The starting design was a 71-residue helical minibinder directed at a putative lipoprotein from Teredinibacter turnerae, or possibly one domain of it.

Target: MSFSINKNSALITVVCLLSACGTARLPEDLTTEFRTRITEGGLKHFEFRVLPVKYTAMFERGEIPPPEKEVVFTNGQRMQINTDALAKRNQKRLQGQIEKHMEISQYCREGYWVIDSNFYGVAPWLRGECNDLATPDDRQKFPDTIKRW

Starting binder: QDFFELPPYFRDPQIRRAFRAFLRAYYRPDRPPPPLDPAQAAAVEETLADPEKRRQADALKEEYRPFYADE

In silico complex, binder last:
Amino acid sequence: MSFSINKNSALITVVCLLSACGTARLPEDLTTEFRTRITEGGLKHFEFRVLPVKYTAMFERGEIPPPEKEVVFTNGQRMQINTDALAKRNQKRLQGQIEKHMEISQYCREGYWVIDSNFYGVAPWLRGECNDLATPDDRQKFPDTIKRW
Amino acid sequence: QDFFELPPYFRDPQIRRAFRAFLRAYYRPDRPPPPLDPAQAAAVEETLADPEKRRQADALKEEYRPFYADE
Repeated sequence: MSFSINKNSALITVVCLLSACGTARLPEDLTTEFRTRITEGGLKHFEFRVLPVKYTAMFERGEIPPPEKEVVFTNGQRMQINTDALAKRNQKRLQGQIEKHMEISQYCREGYWVIDSNFYGVAPWLRGECNDLATPDDRQKFPDTIKRW
Repeated sequence: QDFFELPPYFRDPQIRRAFRAFLRAYYRPDRPPPPLDPAQAAAVEETLADPEKRRQADALKEEYRPFYADE
């Protein structure tokens, strides 16, 4: 008796949780930007950003999207929630997307740590360092693409 | 520019991570770093008490200069 109830409840719960993953896919109007720099000492640095697709041409030219002004609002009904709620969404999105990127690129193979971040605005970003040091293959595969922050 | 080799003590990523507050305070003195947990704070204090490891920590800063210096 208890096995039948637990099986039905566990299966339903697992399916619902898997379907609710918020980091599975980017909206079609967003894309990612991954920039790297390997130091003389072999530290592997990166900058990872989520940004609107409309900035893709700027990225391909080596340009940085313009900074967006912070929205200043005095209306407590609509605007206050959107700024902080959007930053929390951006943080979760960046963290999920960079994990997928590291699995694909194999840039950080032993994890990483975040040096700095900005989760506000339309093009939020993470800056970090891999735990593992660069190999000669890494230096051939990952050119210096961090120009400025 | 002098050639740089990564100091042996700082080949350990746990040591480098513990120094994140030190690095941020050096390059971004206008942004307070997040607090270190007690184990990280003890590791930093122990490291800076050793003159040789302190010198290695100072040399490590230059590896981060291109990443932060032109704000």

The binder lay across the target's strands. Its first helix presented R16 to target E129, R17 and R20 to W113, and R24 to D116. Its third helix set E63, Y64 and F67 against target T39, L43, H45 and I115. All structures and binding changes here were computed, not measured.

## Design 1: F3Y, F67R, E71L

These substitutions had a strongly negative predicted effect. The binder could no longer be placed reliably. F3 and E71 had only grazed the target, whereas F67 had rested against target H45, I115 and R127. Putting arginine beside R127 was a plausible cause, though it was not tested alone.

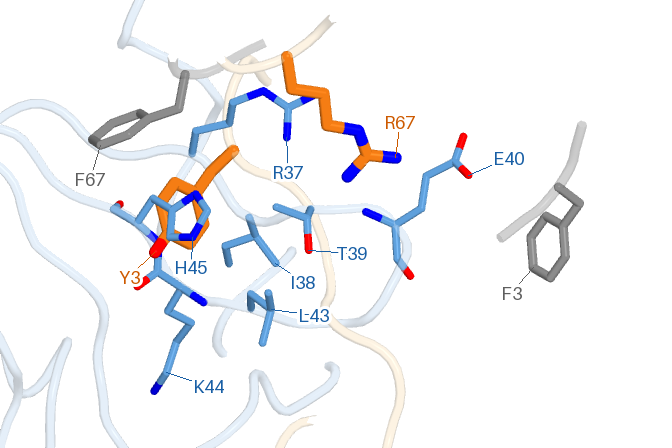
F67R and F3Y on the earlier pose near target T39, L43 and H45, with old side chains gray, new ones orange and target residues blue. These views use one predicted model apiece and draw its polar contacts as dashes; the discussion ignores those that don't recur across predictions.

## Design 2: R16S

The R16S variant was predicted to bind much worse. Arginine had touched target L43, formed a salt bridge with E129 and hydrogen-bonded to the N131 backbone. Serine was probably too short to replace these links, and no dependable pose emerged.

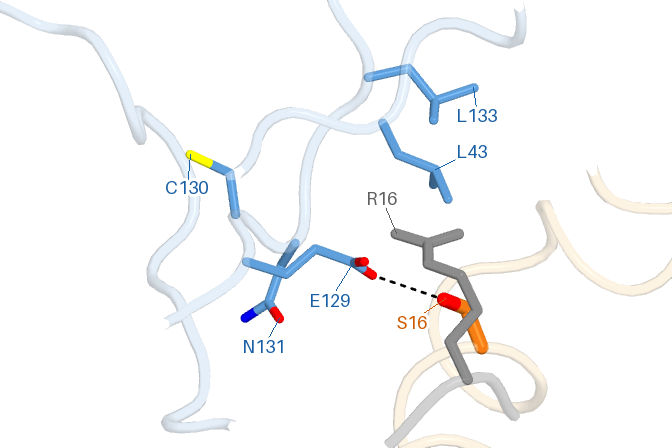
R16S beside target L43, E129 and N131.

## Design 3: E63Y

With E63Y the predicted effect was positive, and this became the running best. Glutamate had hydrogen-bonded to target T39 and the G41 backbone. Tyrosine kept the contact with target L43, which may suit a ring better than a charge, and hydrogen-bonded to H45. The binder also repositioned, bringing its Y64 against target W113 and its Y68 to the I115 backbone.

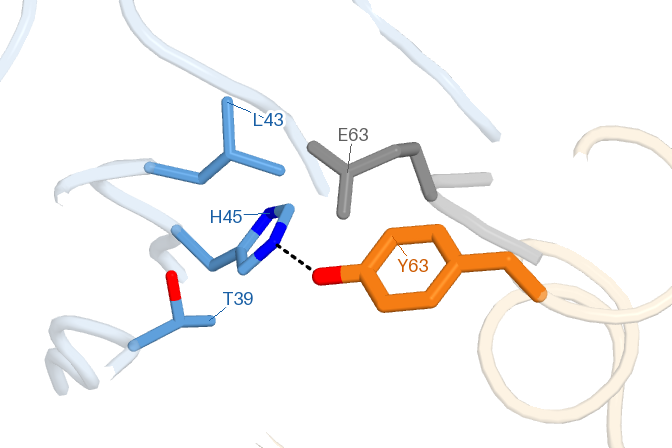
E63Y in the new pose, with target T39, L43 and H45.

## Design 4: F4G, R17Q, A43L

This combination was predicted to bind much better, and all three substitutions were carried forward. Q17 lay against target W113, where R17 had by then lost steady contact. Position 4 gave up a marginal contact, and binder position 43 stayed off the interface. Binder R16 regained its salt bridge with E129, and R31 bonded to the target's S117 backbone. No single substitution could be credited.

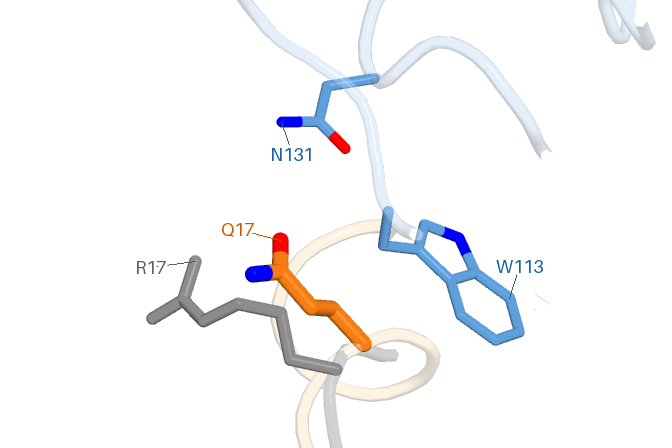
R17Q in the new pose, with target W113 and N131.

## Design 5: R28L

Predicted binding became much worse with R28L. In the running best, this loop arginine formed a salt bridge with target D116. Leucine made no lasting contact, and the binder moved, losing hydrogen bonds to target I115, S117 and R127. The charge pair apparently helped hold it in place.

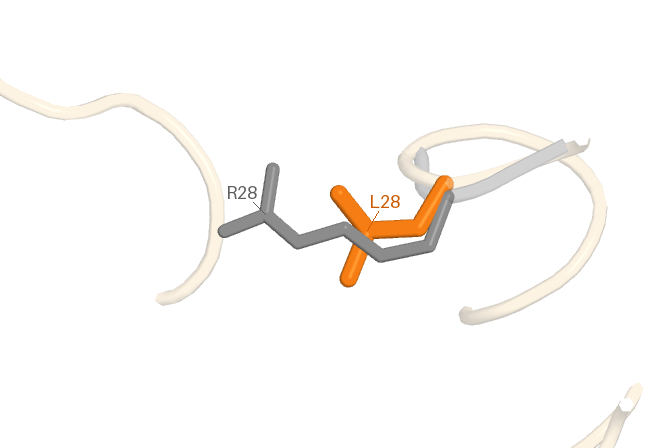
R28L in the new pose, with no target residue near enough to draw.

## Design 6: A69Q

A69Q had a positive predicted effect and joined the running best. Both residues hydrogen-bonded to target R127 through their backbone. The gain may have been indirect, since binder P66 now met target W149 and F67 settled against R127 and G128.

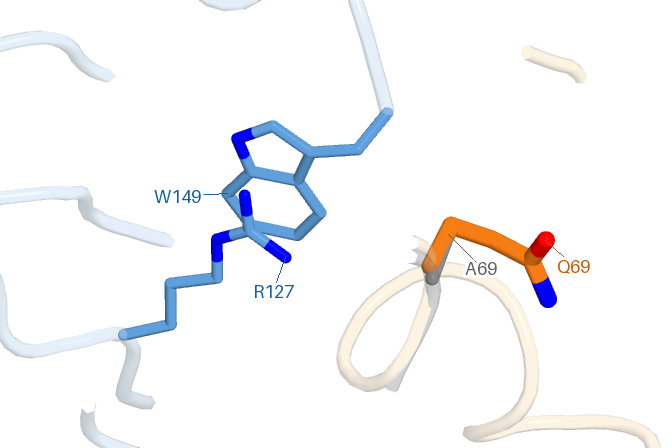
A69Q beside target R127 and W149.

## Design 7: Q69L

Leucine at the same position was predicted to bind much worse. The backbone bond to target R127 survived, while the distant binder F3 lost its contacts with target R37, T39 and H45. The local contacts did not explain so large a change.

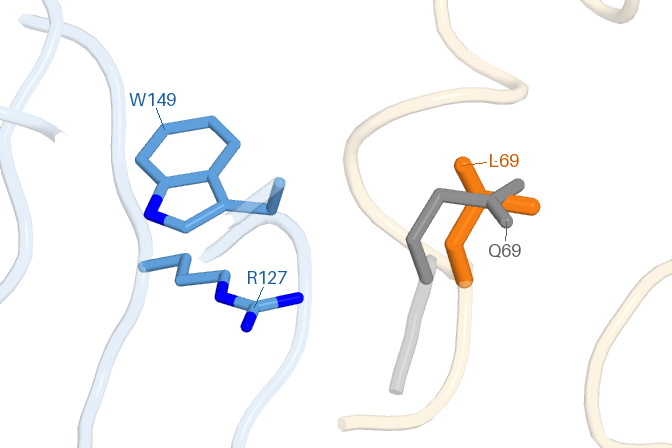
Q69L beside target R127 and W149.

## Design 8: L6E

For L6E, the predicted effect was strongly negative. Glutamate still touched target L43, as leucine had, and added hydrogen bonds to T39 and the G41 backbone. However, the binder shifted, its F3 leaving target T39 and H45 and its Q17 leaving W113. The new bonds may not have repaid the cost of placing a charge against a nonpolar side chain.

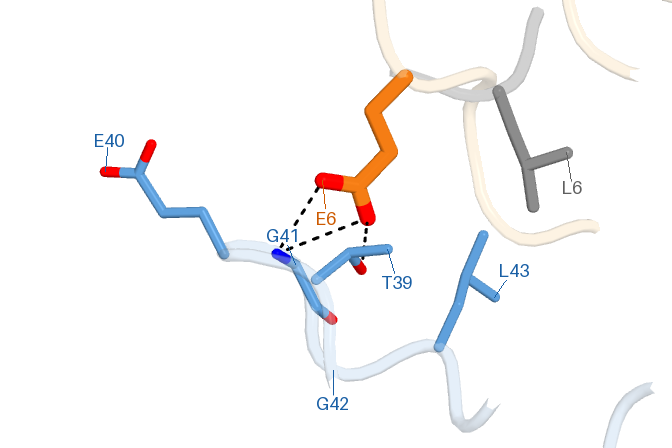
L6E in the new pose, with target T39, G41 and L43.

## Design 9: Y64L

The Y64L design was predicted to bind worse. Tyrosine had covered target W113 and I115 and hydrogen-bonded to E129. Leucine only brushed the first two and had no hydroxyl for the third, suggesting that both reach and hydrogen bonding mattered.

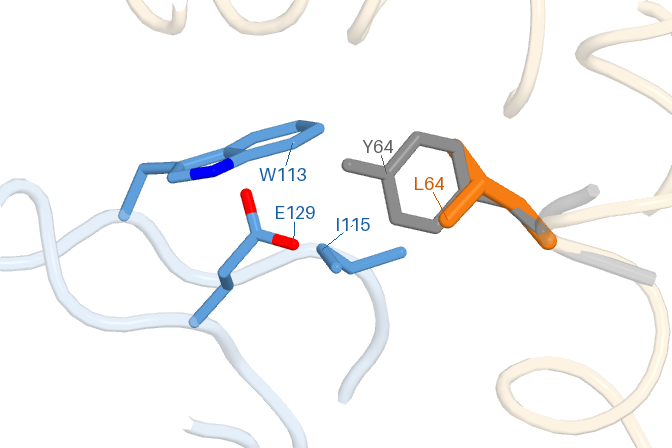
Y64L beside target W113, I115 and E129.

## Design 10: L6F, R20K, F67Y

Together these had a large negative effect on predicted binding. F6 still met target L43, and K20 still met W113. Y67 gained a hydrogen bond to target H45 but lost close packing with R127 and G128, and binder P66 parted from W149. The added hydroxyl may have disturbed the fit, but the other substitutions could also have contributed.

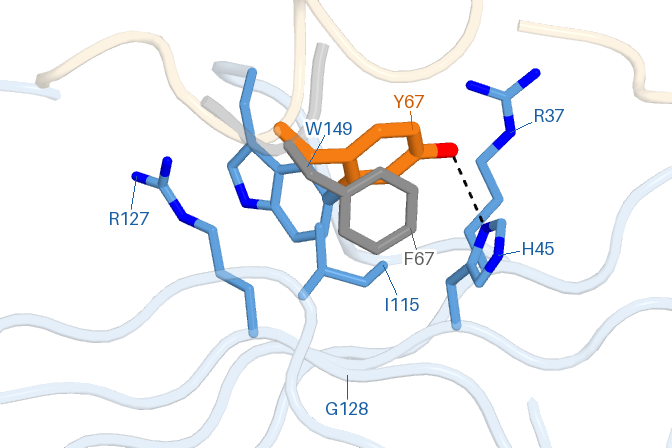
F67Y among target H45, I115, R127, G128 and W149.

## Design 11: L23K

L23K was predicted to bind much worse than the running best. Leucine had lain against the indole ring of target W113, and with lysine no reliable pose was found. This contact seemed to need a nonpolar partner.

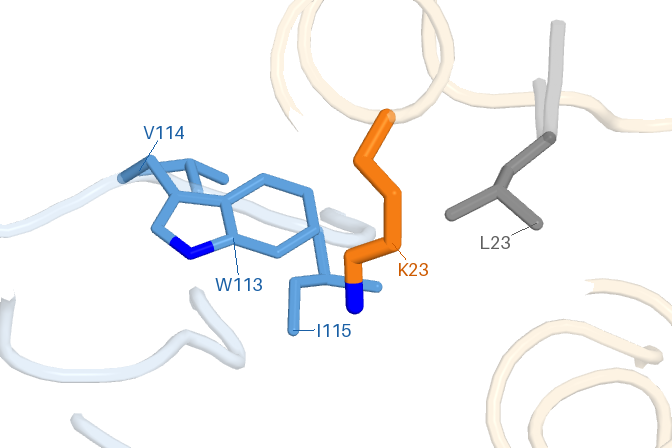
L23K on the earlier pose, beside target W113, V114 and I115.

## Design 12: F3L, Y63K, P66V

Here the predicted effect was strongly negative. F3 had touched target R37, T39 and H45, while Y63 met L43 and P66 met W149. Replacing all three rings left the binder's placement uncertain, so their contributions could not be separated.

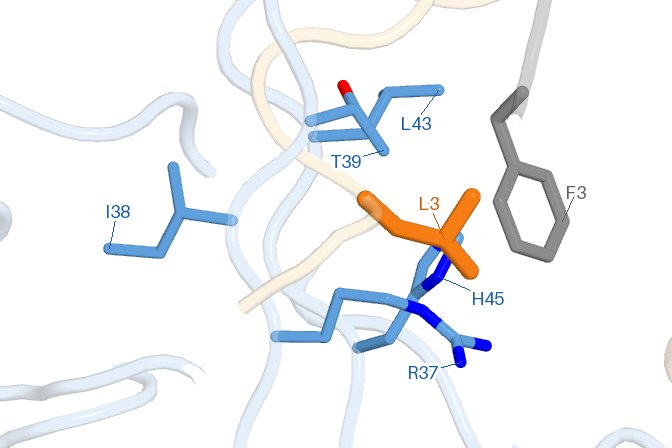
F3L on the earlier pose, near target R37, T39 and H45.

## Design 13: E71R

Reversing the terminal charge with E71R made predicted binding worse. Glutamate had paired with target R49 despite lying near E47. Arginine paired with E47 and touched R148, but approached target R35, R49 and R127. Repulsion from this mostly positive patch probably outweighed the new salt bridge.

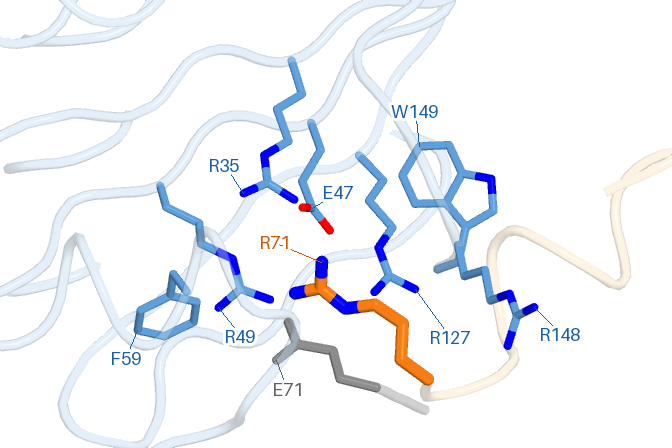
E71R among target R35, E47, R49, R127 and R148.

## Design 14: F3L, Y64Q, F67M

This design was predicted to bind much worse. L3 made no persistent contact. Q64 kept the hydrogen bond to target E129 but lost the packing against W113 and I115, while M67 retained most of phenylalanine's partners. Reduced aromatic surface was a likely cause, though no one position could be blamed.

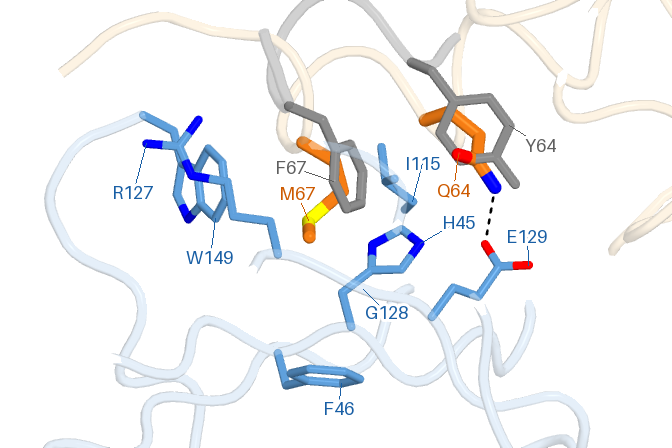
F67M and Y64Q near target H45, I115, R127, E129 and W149.

## Design 15: Q17P

The predicted effect of Q17P was negative. Glutamine had touched target W113 and hydrogen-bonded to N131, and proline did neither. Lacking a backbone amide hydrogen, it may also have strained the binder's first helix.

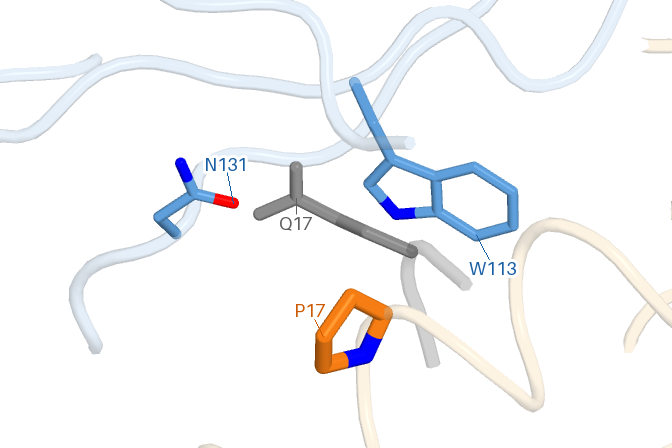
Q17P beside target W113 and N131.

## Design 16: R31L

With R31L, the binder was predicted to bind much worse. Arginine had formed a salt bridge with target D116 and hydrogen-bonded to the side chain and backbone of S117. Leucine lost these links, again suggesting that this acidic site favored a positive partner.

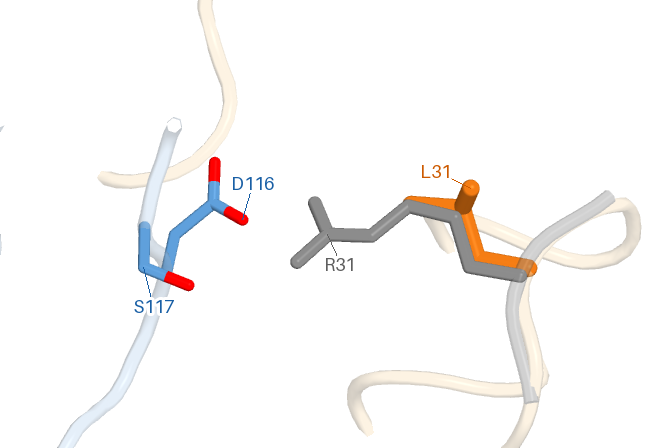
R31L beside target D116 and S117.

## What the predictions favor

Design 6 was the best overall, carrying F4G, R17Q, A43L, E63Y and A69Q. It had a confidently modelled interface and was predicted to bind much better than the start.

Final binder: QDFGELPPYFRDPQIRQAFRAFLRAYYRPDRPPPPLDPAQAALVEETLADPEKRRQADALKEYYRPFYQDE

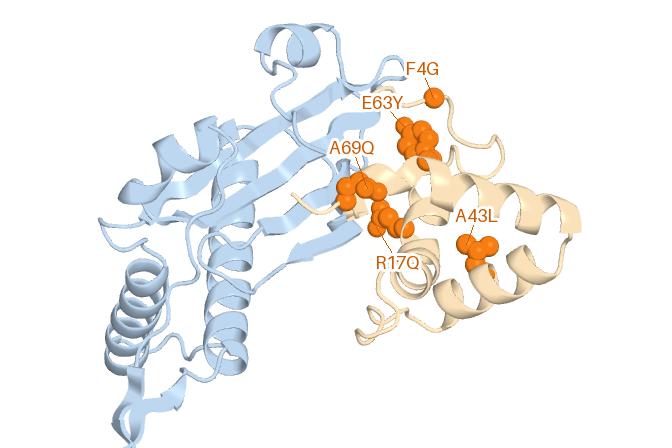
The final complex, with the target pale blue, the binder pale orange and the substituted side chains as orange spheres.

The predictions favored nonpolar and aromatic cover for the target's strands: binder L6 and Y63 at target L43, L23 at W113, and Y64 across W113 and I115, with its hydroxyl reaching E129. Binder F67 occupied the site between target H45, I115, R127 and W149, and F3 lay by R37, T39 and H45, although both were only varied alongside other positions.

Around this core, the predictions favored matched charges: binder R16 for target E129, R28 and R31 for D116, and E71 for R49. Glutamine suited binder position 17, beside target W113 and N131, and position 69, for less clear reasons. They disfavored removing those arginines, placing charges at binder positions 6 or 23, shrinking Y64, putting proline at 17 or leucine at 69, and bringing a positive terminal side chain toward the target's arginine cluster.